# Nanobody swaps against a DUF3072 helix

A leucine near the end of a helix marked the site on the target, a DUF3072 domain-containing protein from Pseudolabrys taiwanensis. All structures and binding outcomes here were computed, and none was measured.

Target: MTTSDSTKGGPDAILSTGADAPMSEDQERTLRELSKDAREPEAFSRALTQTEAARRITVLRAKLKLMSEPPHTA

Starting nanobody: QVQLVESGGGLVQAGGSLRLSCGASGTTSSILVTGWYRQASGKQRELVASIDSYGFTLYADSVKGRFTISRDNAKNTVYLQMNSLKPEDTAVYYCKAIVGTRRGLESYWGQGTQVTVSS

Predicted structure:
């Protein structure tokens, strides 16, 4: 049983204090926004760790940069 | 630092096929997404297709169902298979990659390859 007031994860949140911690609320919000902006809803997943979310966010930002850059040729 | 080199362009009859290649060299493991653009004479460059490091693809409506983007990680090469070509597909085709660096995201362009589709 997880205690009230301090939990974002289930019973395993105590064991996930290392690099594999569940993604943060800030990361979830960012991932949701970027997945929508990139028209790639499948890029969003609620099951990501912080490391996985950071990587996915970086790739989505790269996709958005590719999609939105102006033409460079004369 | 990434260098991109396009190849596979040329002259082809309408209804034919071509396969473009975008070969990457340098720090290719840092490439996050690669896209193909085209620029017809007198027009702005437009994104035709893209593929990211997770394999998600995107296509312009005008090429969907005819063009396929793919990646061969062993060769550090992204391909654009162009089938059922039309004269309207005539353009210079460019590949572009977005790379992750310690300072952020950087863009790299190839030099372009001409595709000409005769009617």
């Amino acid at each position: 049983m997880t205690t009230s007031d301090s939990t974002k994860g289930g019973p395993d949140a105590i064991l996930s204090t290392g690099a594999d911690a569940p993604m943060s609320e800030d990361q979830e919000r960012t991932l949701r926004e970027l997945s929508k902006d990139a028209r790639e809803p499948e890029a969003f997943s609620r099951a990501l760790t912080q490391t996985e979310a950071a990587r996915r966010i970086t790739v989505l930002r790269a996709k958005l940069k590719l999609m939105s850059e102006p033409p460079h040729t004369a | 630092q990434v260098q991109l080199v396009e190849s596979g362009g040329g002259l082809v009859q309408a209804g034919g096929s071509l396969r473009l290649s975008c070969g990457a060299s340098g720090t290719t493991s840092s490439i996050l997404v690669t896209g193909w653009y085209r620029q017809a004479s007198g027009k702005q460059r437009e994104l035709v297709a893209s593929i990211d490091s997770y394999g998600f693809t995107l296509y312009a409506d005008s090429v969907k169902g005819r063009f396929t983007i793919s990646r061969d990680n062993a060769k550090n090469t992204v391909y654009l298979q162009m089938n059922s070509l039309k004269p309207e597909d005539t353009a210079v085709y460019y590949c572009k990659a977005i790379v992750g660096t310690r300072r952020g995201l950087e863009s790299y362009w190839g030099q372009g390859t001409q595709v000409t589709v005769s009617s």

Numbering ran sequentially along each chain, without an antibody scheme. That leucine, target Leu66, lay against the binder's Val33, Tyr37, Leu47, Lys96 and Ile98. Every swap was made in the binder, and each mutant was compared with the parent, the best design up to then.

## Mutant 1

Threonine in place of Phe56 and asparagine in place of Leu58, both in CDR2, gave a predicted gain and were kept. Phe56 had lain against target Glu40 and Glu42, while threonine reached only Glu40. Position 58 left target Met67 and brushed Lys63, which also gained a salt bridge to binder Asp52. Smaller polar residues may have suited this charged patch.

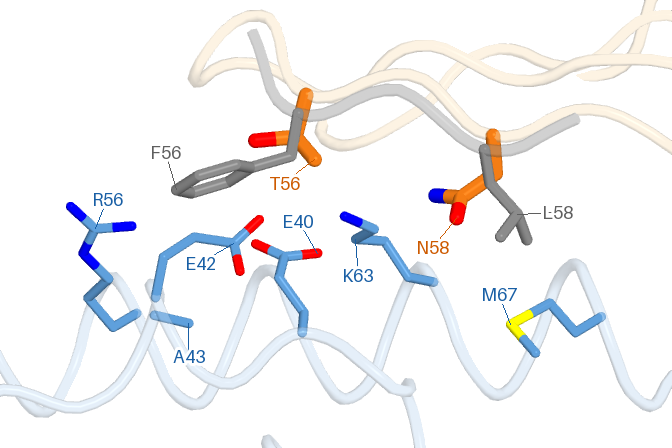
Threonine and asparagine in place of Phe56 and Leu58 (old gray, new orange), with target Glu40, Glu42, Lys63 and Met67 in blue. Each close-up shows one of several predicted models, with close polar atoms joined by dashes; the description keeps to bonds found in a majority of the models.

## Mutant 2

Tyrosine in place of Asp52 and Asn58 and leucine in place of Tyr54 (CDR2), with methionine in place of Ser107 (CDR3), were predicted to weaken binding greatly. No reliable pose emerged. Giving up Asp52's salt bridge to target Lys63 and Ser107's hydrogen bond to target Glu69 may have contributed, as may crowding by the new rings.

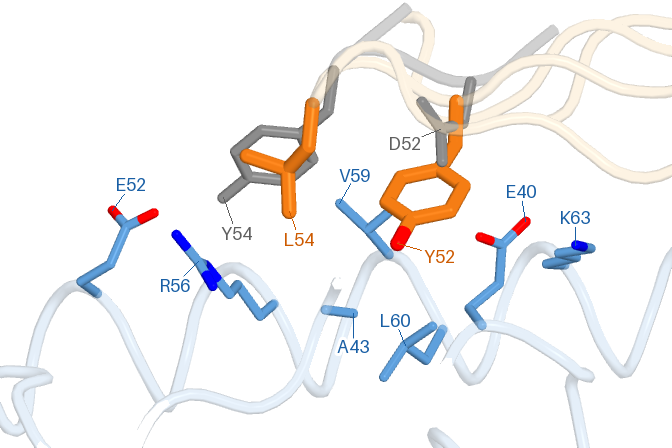
Tyrosine and leucine in place of Asp52 and Tyr54, near target Glu40, Val59 and Lys63.

## Mutant 3

Glutamine in place of Leu32 and isoleucine in place of Val33 (CDR1), with leucine in place of Tyr54 (CDR2) and Gly100 (CDR3), were predicted to strengthen binding. This mutant became the parent.

Gln32 added target Thr58 to its Ala62 contact, and Leu100 grazed Thr58, where glycine had no lasting contact. Ile33 retained target Ala62, Lys63 and Leu66, and Leu54 retained Arg55, Arg56 and Val59. Target Lys63 traded its salt bridge with binder Asp52 for a hydrogen bond with Asn58. Fuller coverage of the helix possibly helped, but no swap could be credited alone.

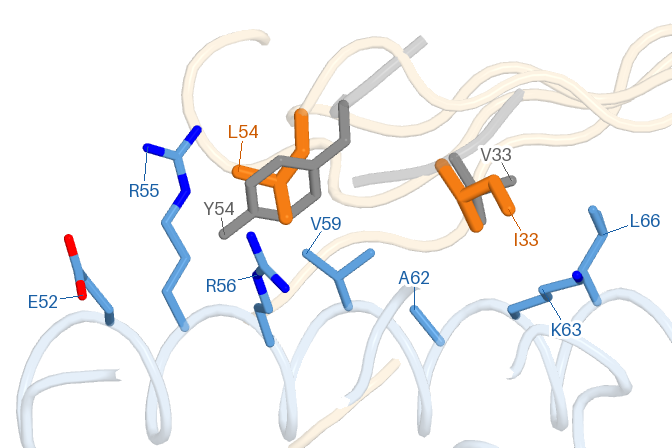
Leucine and isoleucine in place of Tyr54 and Val33, with target Arg55, Val59, Ala62 and Leu66.

## Mutant 4

A large predicted loss followed leucine in place of Asp52, tyrosine in place of Leu54 and asparagine in place of Thr56 (CDR2), plus aspartate in place of Ile98 (CDR3). The binding geometry was unresolved. Ile98 had covered target Ala62, Lys65 and Leu66, so a charge on that largely nonpolar surface was one plausible cause.

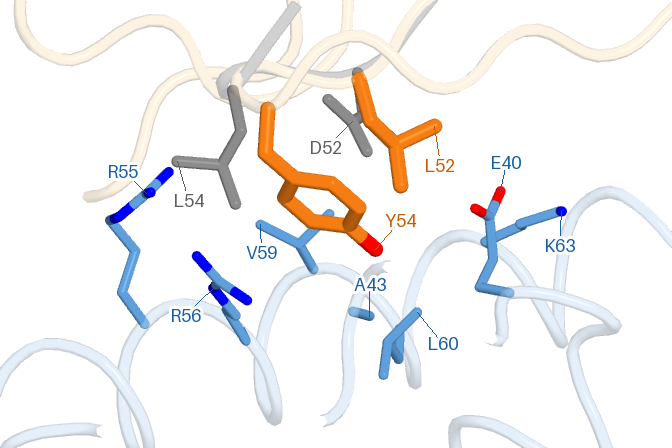
Tyrosine and leucine in place of Leu54 and Asp52, near target Arg55, Arg56 and Val59.

## Mutant 5

Tryptophan in place of Ile33 and tyrosine in place of Gly35 (CDR1), aspartate in place of Ser53 (CDR2) and tyrosine in place of Ile98 (CDR3) were predicted to be very harmful. No dependable complex was obtained. Binder positions 33, 35 and 98 had all bordered target Leu66, and the rings probably overfilled that space.

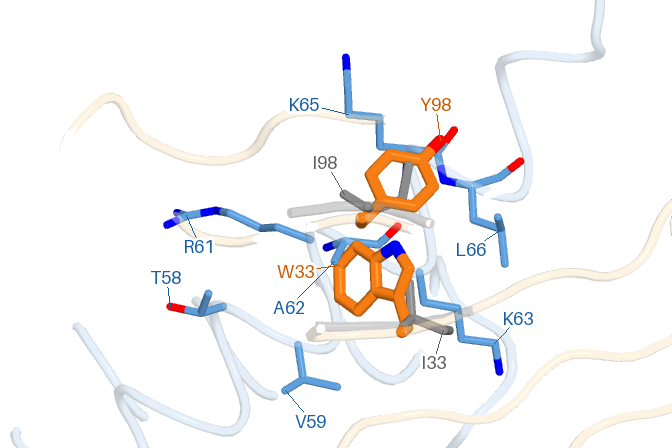
Tryptophan and tyrosine in place of Ile33 and Ile98, overlaid on the parent's pose by target Ala62 and Leu66.

## Mutant 6

Threonine in place of Asp52 (CDR2) and isoleucine in place of Glu106 (CDR3) were predicted to be harmless but no better, so the parent stayed. Threonine kept the contact with target Val59 and removed a negative charge near target Glu40, without evident benefit. Position 106 only skimmed target Lys65 either way.

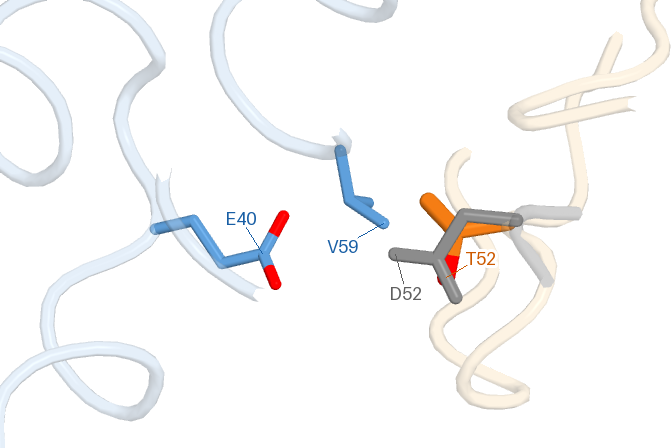
Threonine in place of Asp52, beside target Glu40 and Val59.

## Mutant 7

Valine in place of Gly35 (CDR1), with glutamate in place of Ile98, tyrosine in place of Leu100 and aspartate in place of Glu106 (CDR3), brought a steep predicted loss. The placement was uncertain. Positions 100 and 106 had been peripheral, so suspicion fell on added bulk at 35 and charge at 98, both beside target Leu66.

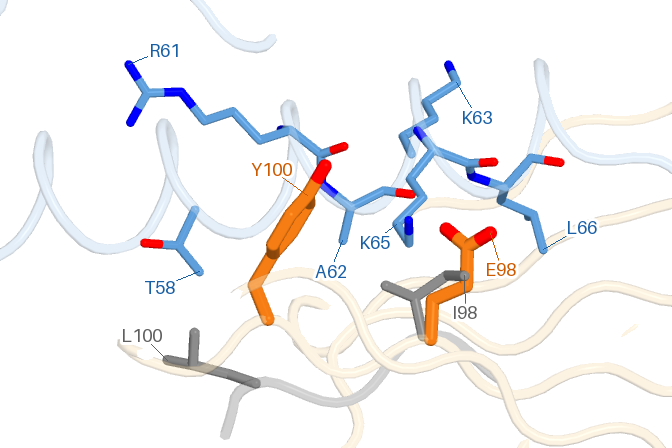
Glutamate and tyrosine in place of Ile98 and Leu100, overlaid on the parent's pose by target Thr58, Ala62 and Leu66.

## Mutant 8

Tryptophan in place of Gly35 (CDR1) and histidine in place of Thr56 (CDR2) were predicted to weaken binding sharply. The nanobody docked differently. Position 35 moved from target Leu66 to Glu42, Ala43 and Arg56, while position 56 left target Glu40 for Thr51 and Glu52. The original arrangement probably had no room for tryptophan.

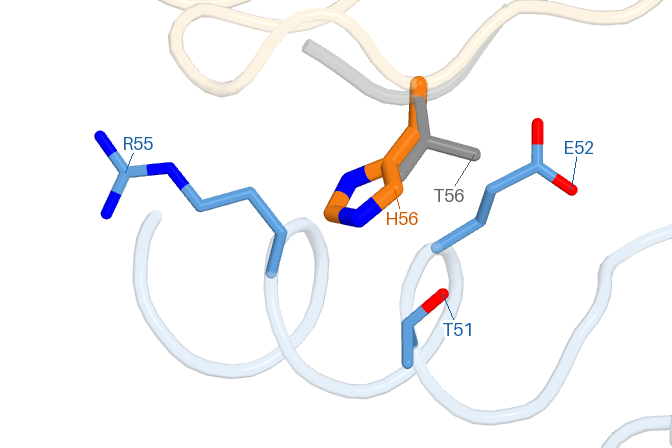
Histidine in place of Thr56 near target Thr51 and Glu52, with the parent overlaid on the mutant's pose.

## Mutant 9

Valine in place of Gln32 (CDR1) and glutamate in place of Leu105 (CDR3) produced a predicted loss. Valine added contact with target Val59. Like leucine, glutamate lay against target Arg61, Ala62 and Lys65, but it formed no salt bridge, only a hydrogen bond to Ala62's backbone. Binder Ser107 lost its bond to target Glu69. Despite its basic residues, this patch seemed to prefer a nonpolar partner.

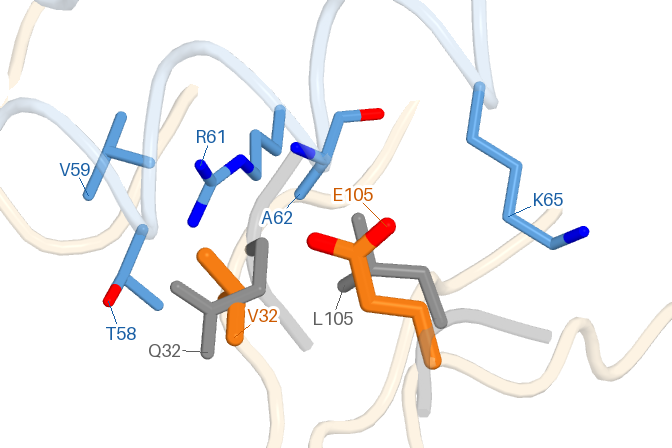
Glutamate and valine in place of Leu105 and Gln32, with target Val59, Arg61, Ala62 and Lys65.

## Mutant 10

Tyrosine in place of Ile33 (CDR1), glutamate in place of Ser53 and methionine in place of Leu54 (CDR2), and methionine in place of Ile98 (CDR3) were predicted to be severely harmful. No trustworthy pose resulted. Both isoleucines had gripped target Ala62 and Leu66, and their replacements were uncharged, suggesting that shape mattered too.

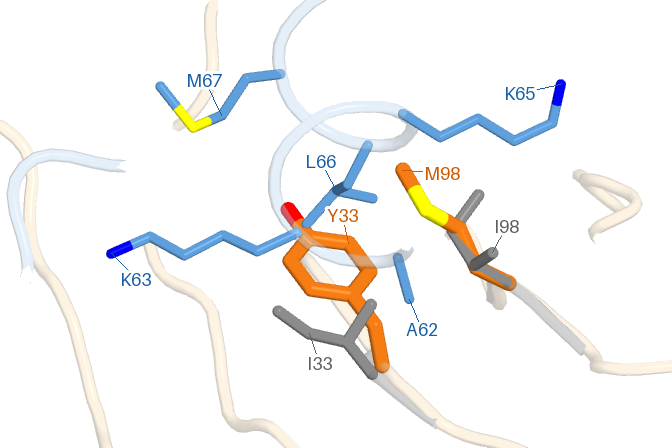
Methionine and tyrosine in place of Ile98 and Ile33, overlaid on the parent's pose by target Ala62 and Leu66.

## Mutant 11

Serine in place of Asp52 and threonine in place of Ser53 (CDR2), with tryptophan in place of Leu100 and methionine in place of Leu105 (CDR3), left predicted binding about level and were not kept. Trp100 and Met105 both rested on target Thr58, and methionine preserved leucine's contacts. Position 52 loosened from target Val59, and position 53 lost its backbone hydrogen bond to target Arg55. These changes may have offset each other.

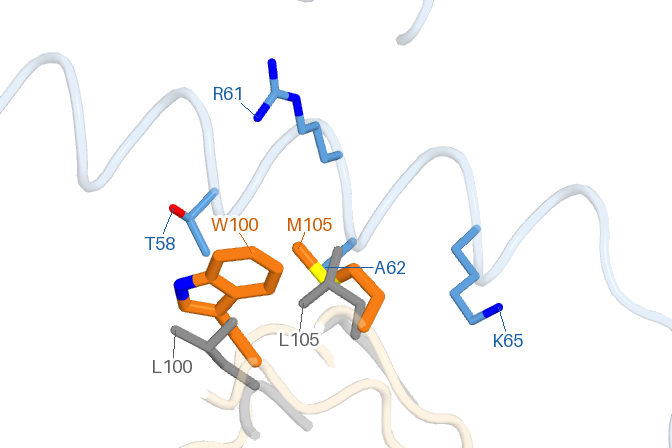
Methionine and tryptophan in place of Leu105 and Leu100, with target Thr58, Arg61 and Lys65.

## Mutant 12

A large predicted loss came with proline in place of Gly35 (CDR1) and, in CDR2, glycine in place of Ser50, isoleucine in place of Thr56 and threonine in place of Asn58. Proline pressed on target Leu66, Gly50 lost touch with it, and Ile56 leaned on target Glu40. Hydrogen bonds disappeared between binder position 58 and target Lys63, and between binder Tyr37 and Leu66's backbone, perhaps outweighing the added packing.

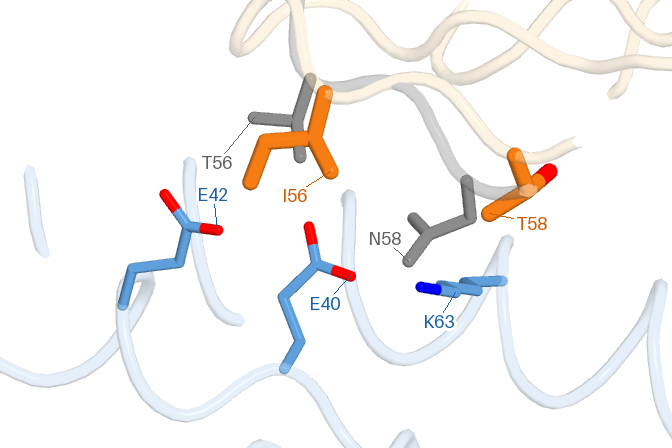
Isoleucine and threonine in place of Thr56 and Asn58, near target Glu40 and Lys63.

## Mutant 13

Valine in place of Asp52 and aspartate in place of Asn58, both in CDR2, were predicted to weaken binding markedly. Valine still touched target Val59, and Asp58 turned the hydrogen bond with target Lys63 into a salt bridge. Binder Leu47 lost target Met67 and Leu54 lost target Arg55, but mutant 11 had tolerated both losses. The contacts did not explain this result.

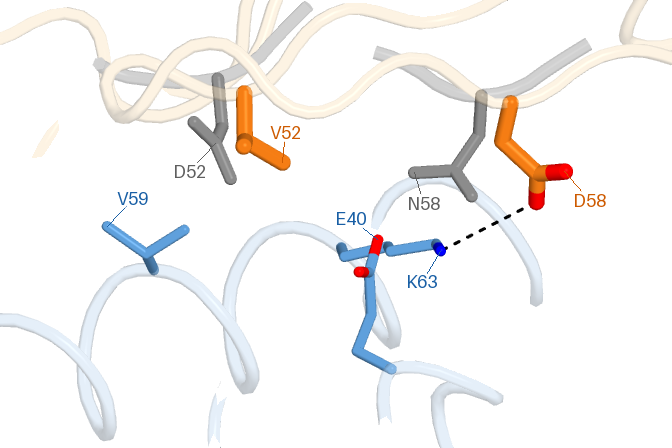
Valine and aspartate in place of Asp52 and Asn58, with target Val59 and Lys63.

## Mutant 14

Arginine in place of both Thr56 (CDR2) and Ser107 (CDR3) made little predicted difference, and the parent stood. Position 56, formerly grazing target Glu40, formed a salt bridge with Glu42. Position 107 exchanged its hydrogen bond to target Glu69 for bonds to Ser68 and the Lys65 backbone. Repulsion from the target's Arg56 and Lys65 may have cancelled the benefit.

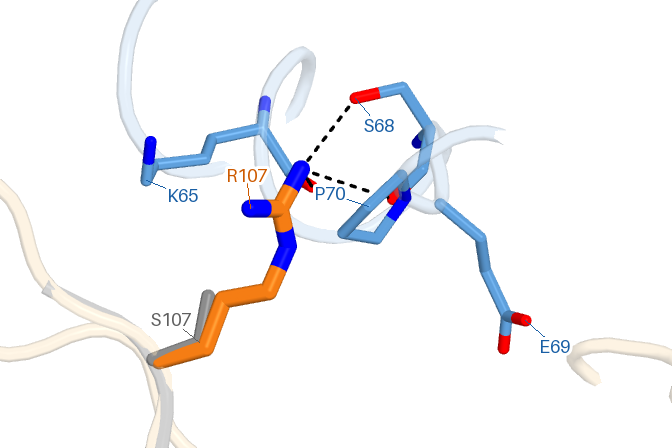
Arginine in place of Ser107, with target Lys65, Ser68, Glu69 and Pro70.

## Mutant 15

Valine in place of Gln32 (CDR1) and Ser53 (CDR2) was predicted to be neutral and was not adopted. Position 32 shifted from target Thr58 to Val59 while keeping Ala62, and position 53 lost its backbone bond to target Arg55. Tolerance of Val32 here pointed to Glu105 as the likelier problem in mutant 9.

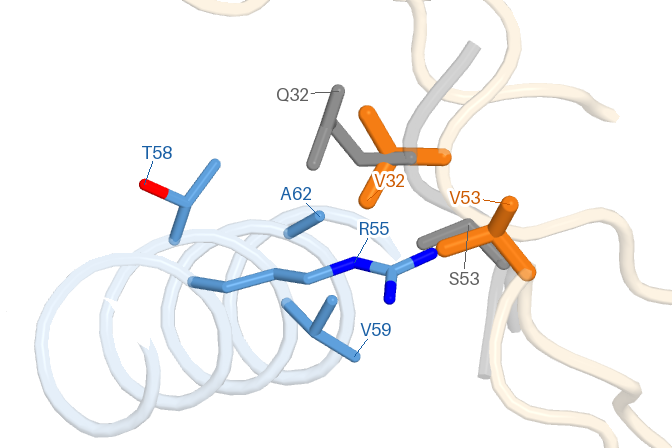
Valine in place of Gln32 and Ser53, near target Arg55, Val59 and Ala62.

## Mutant 16

Leucine in place of Ile33 (CDR1) and tryptophan in place of Lys96 (CDR3) led to a predicted loss. Leucine kept isoleucine's contacts. Tryptophan retained target Leu66 and reached Pro71, but lacked lysine's hydrogen bond to the target Glu69 backbone. Binder Tyr37 also lost its bond to Leu66's backbone, so the ring may have disturbed the polar contacts at the helix end.

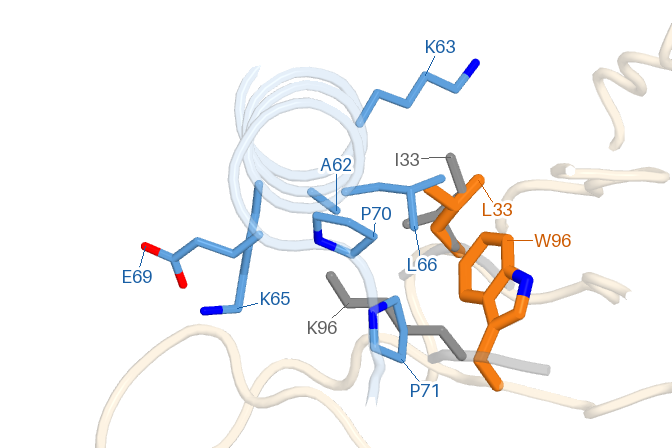
Leucine and tryptophan in place of Ile33 and Lys96, with target Leu66, Glu69 and Pro71.

## What the predictions favored

Mutant 3, which also carried the swaps of mutant 1, was the best overall, with a confidently modelled interface and a large predicted gain over the start.

Final nanobody: QVQLVESGGGLVQAGGSLRLSCGASGTTSSIQITGWYRQASGKQRELVASIDSLGTTNYADSVKGRFTISRDNAKNTVYLQMNSLKPEDTAVYYCKAIVLTRRGLESYWGQGTQVTVSS

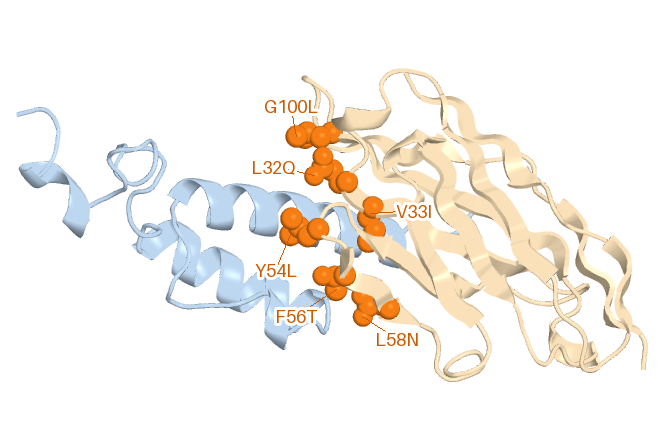
The final complex, with the target pale blue, the binder pale orange and side chains differing from the start as orange spheres.

The predictions favored aliphatic cover along the target helix: binder Ile33 and Ile98 over Ala62 and Leu66, Leu47 on Leu66 and Met67, Leu54 by Val59, and leucine or methionine at 105 across Arg61 and Lys65. Polar binder residues framed this core, with Asn58 bonded to target Lys63, Tyr37 to the Leu66 backbone, and Lys96 and Ser107 to Glu69. Framework Arg45 and Trp109 rested on the target's proline-containing tail.

Binder position 52 fared best with small polar side chains, while 32, 56 and 100 allowed more variety. Although swaps were never tested singly, the predictions argued against replacing Gly35 or Ile98, against rings at 33 or 96, and against acids at 58 or 105, even beside the target's positive charges.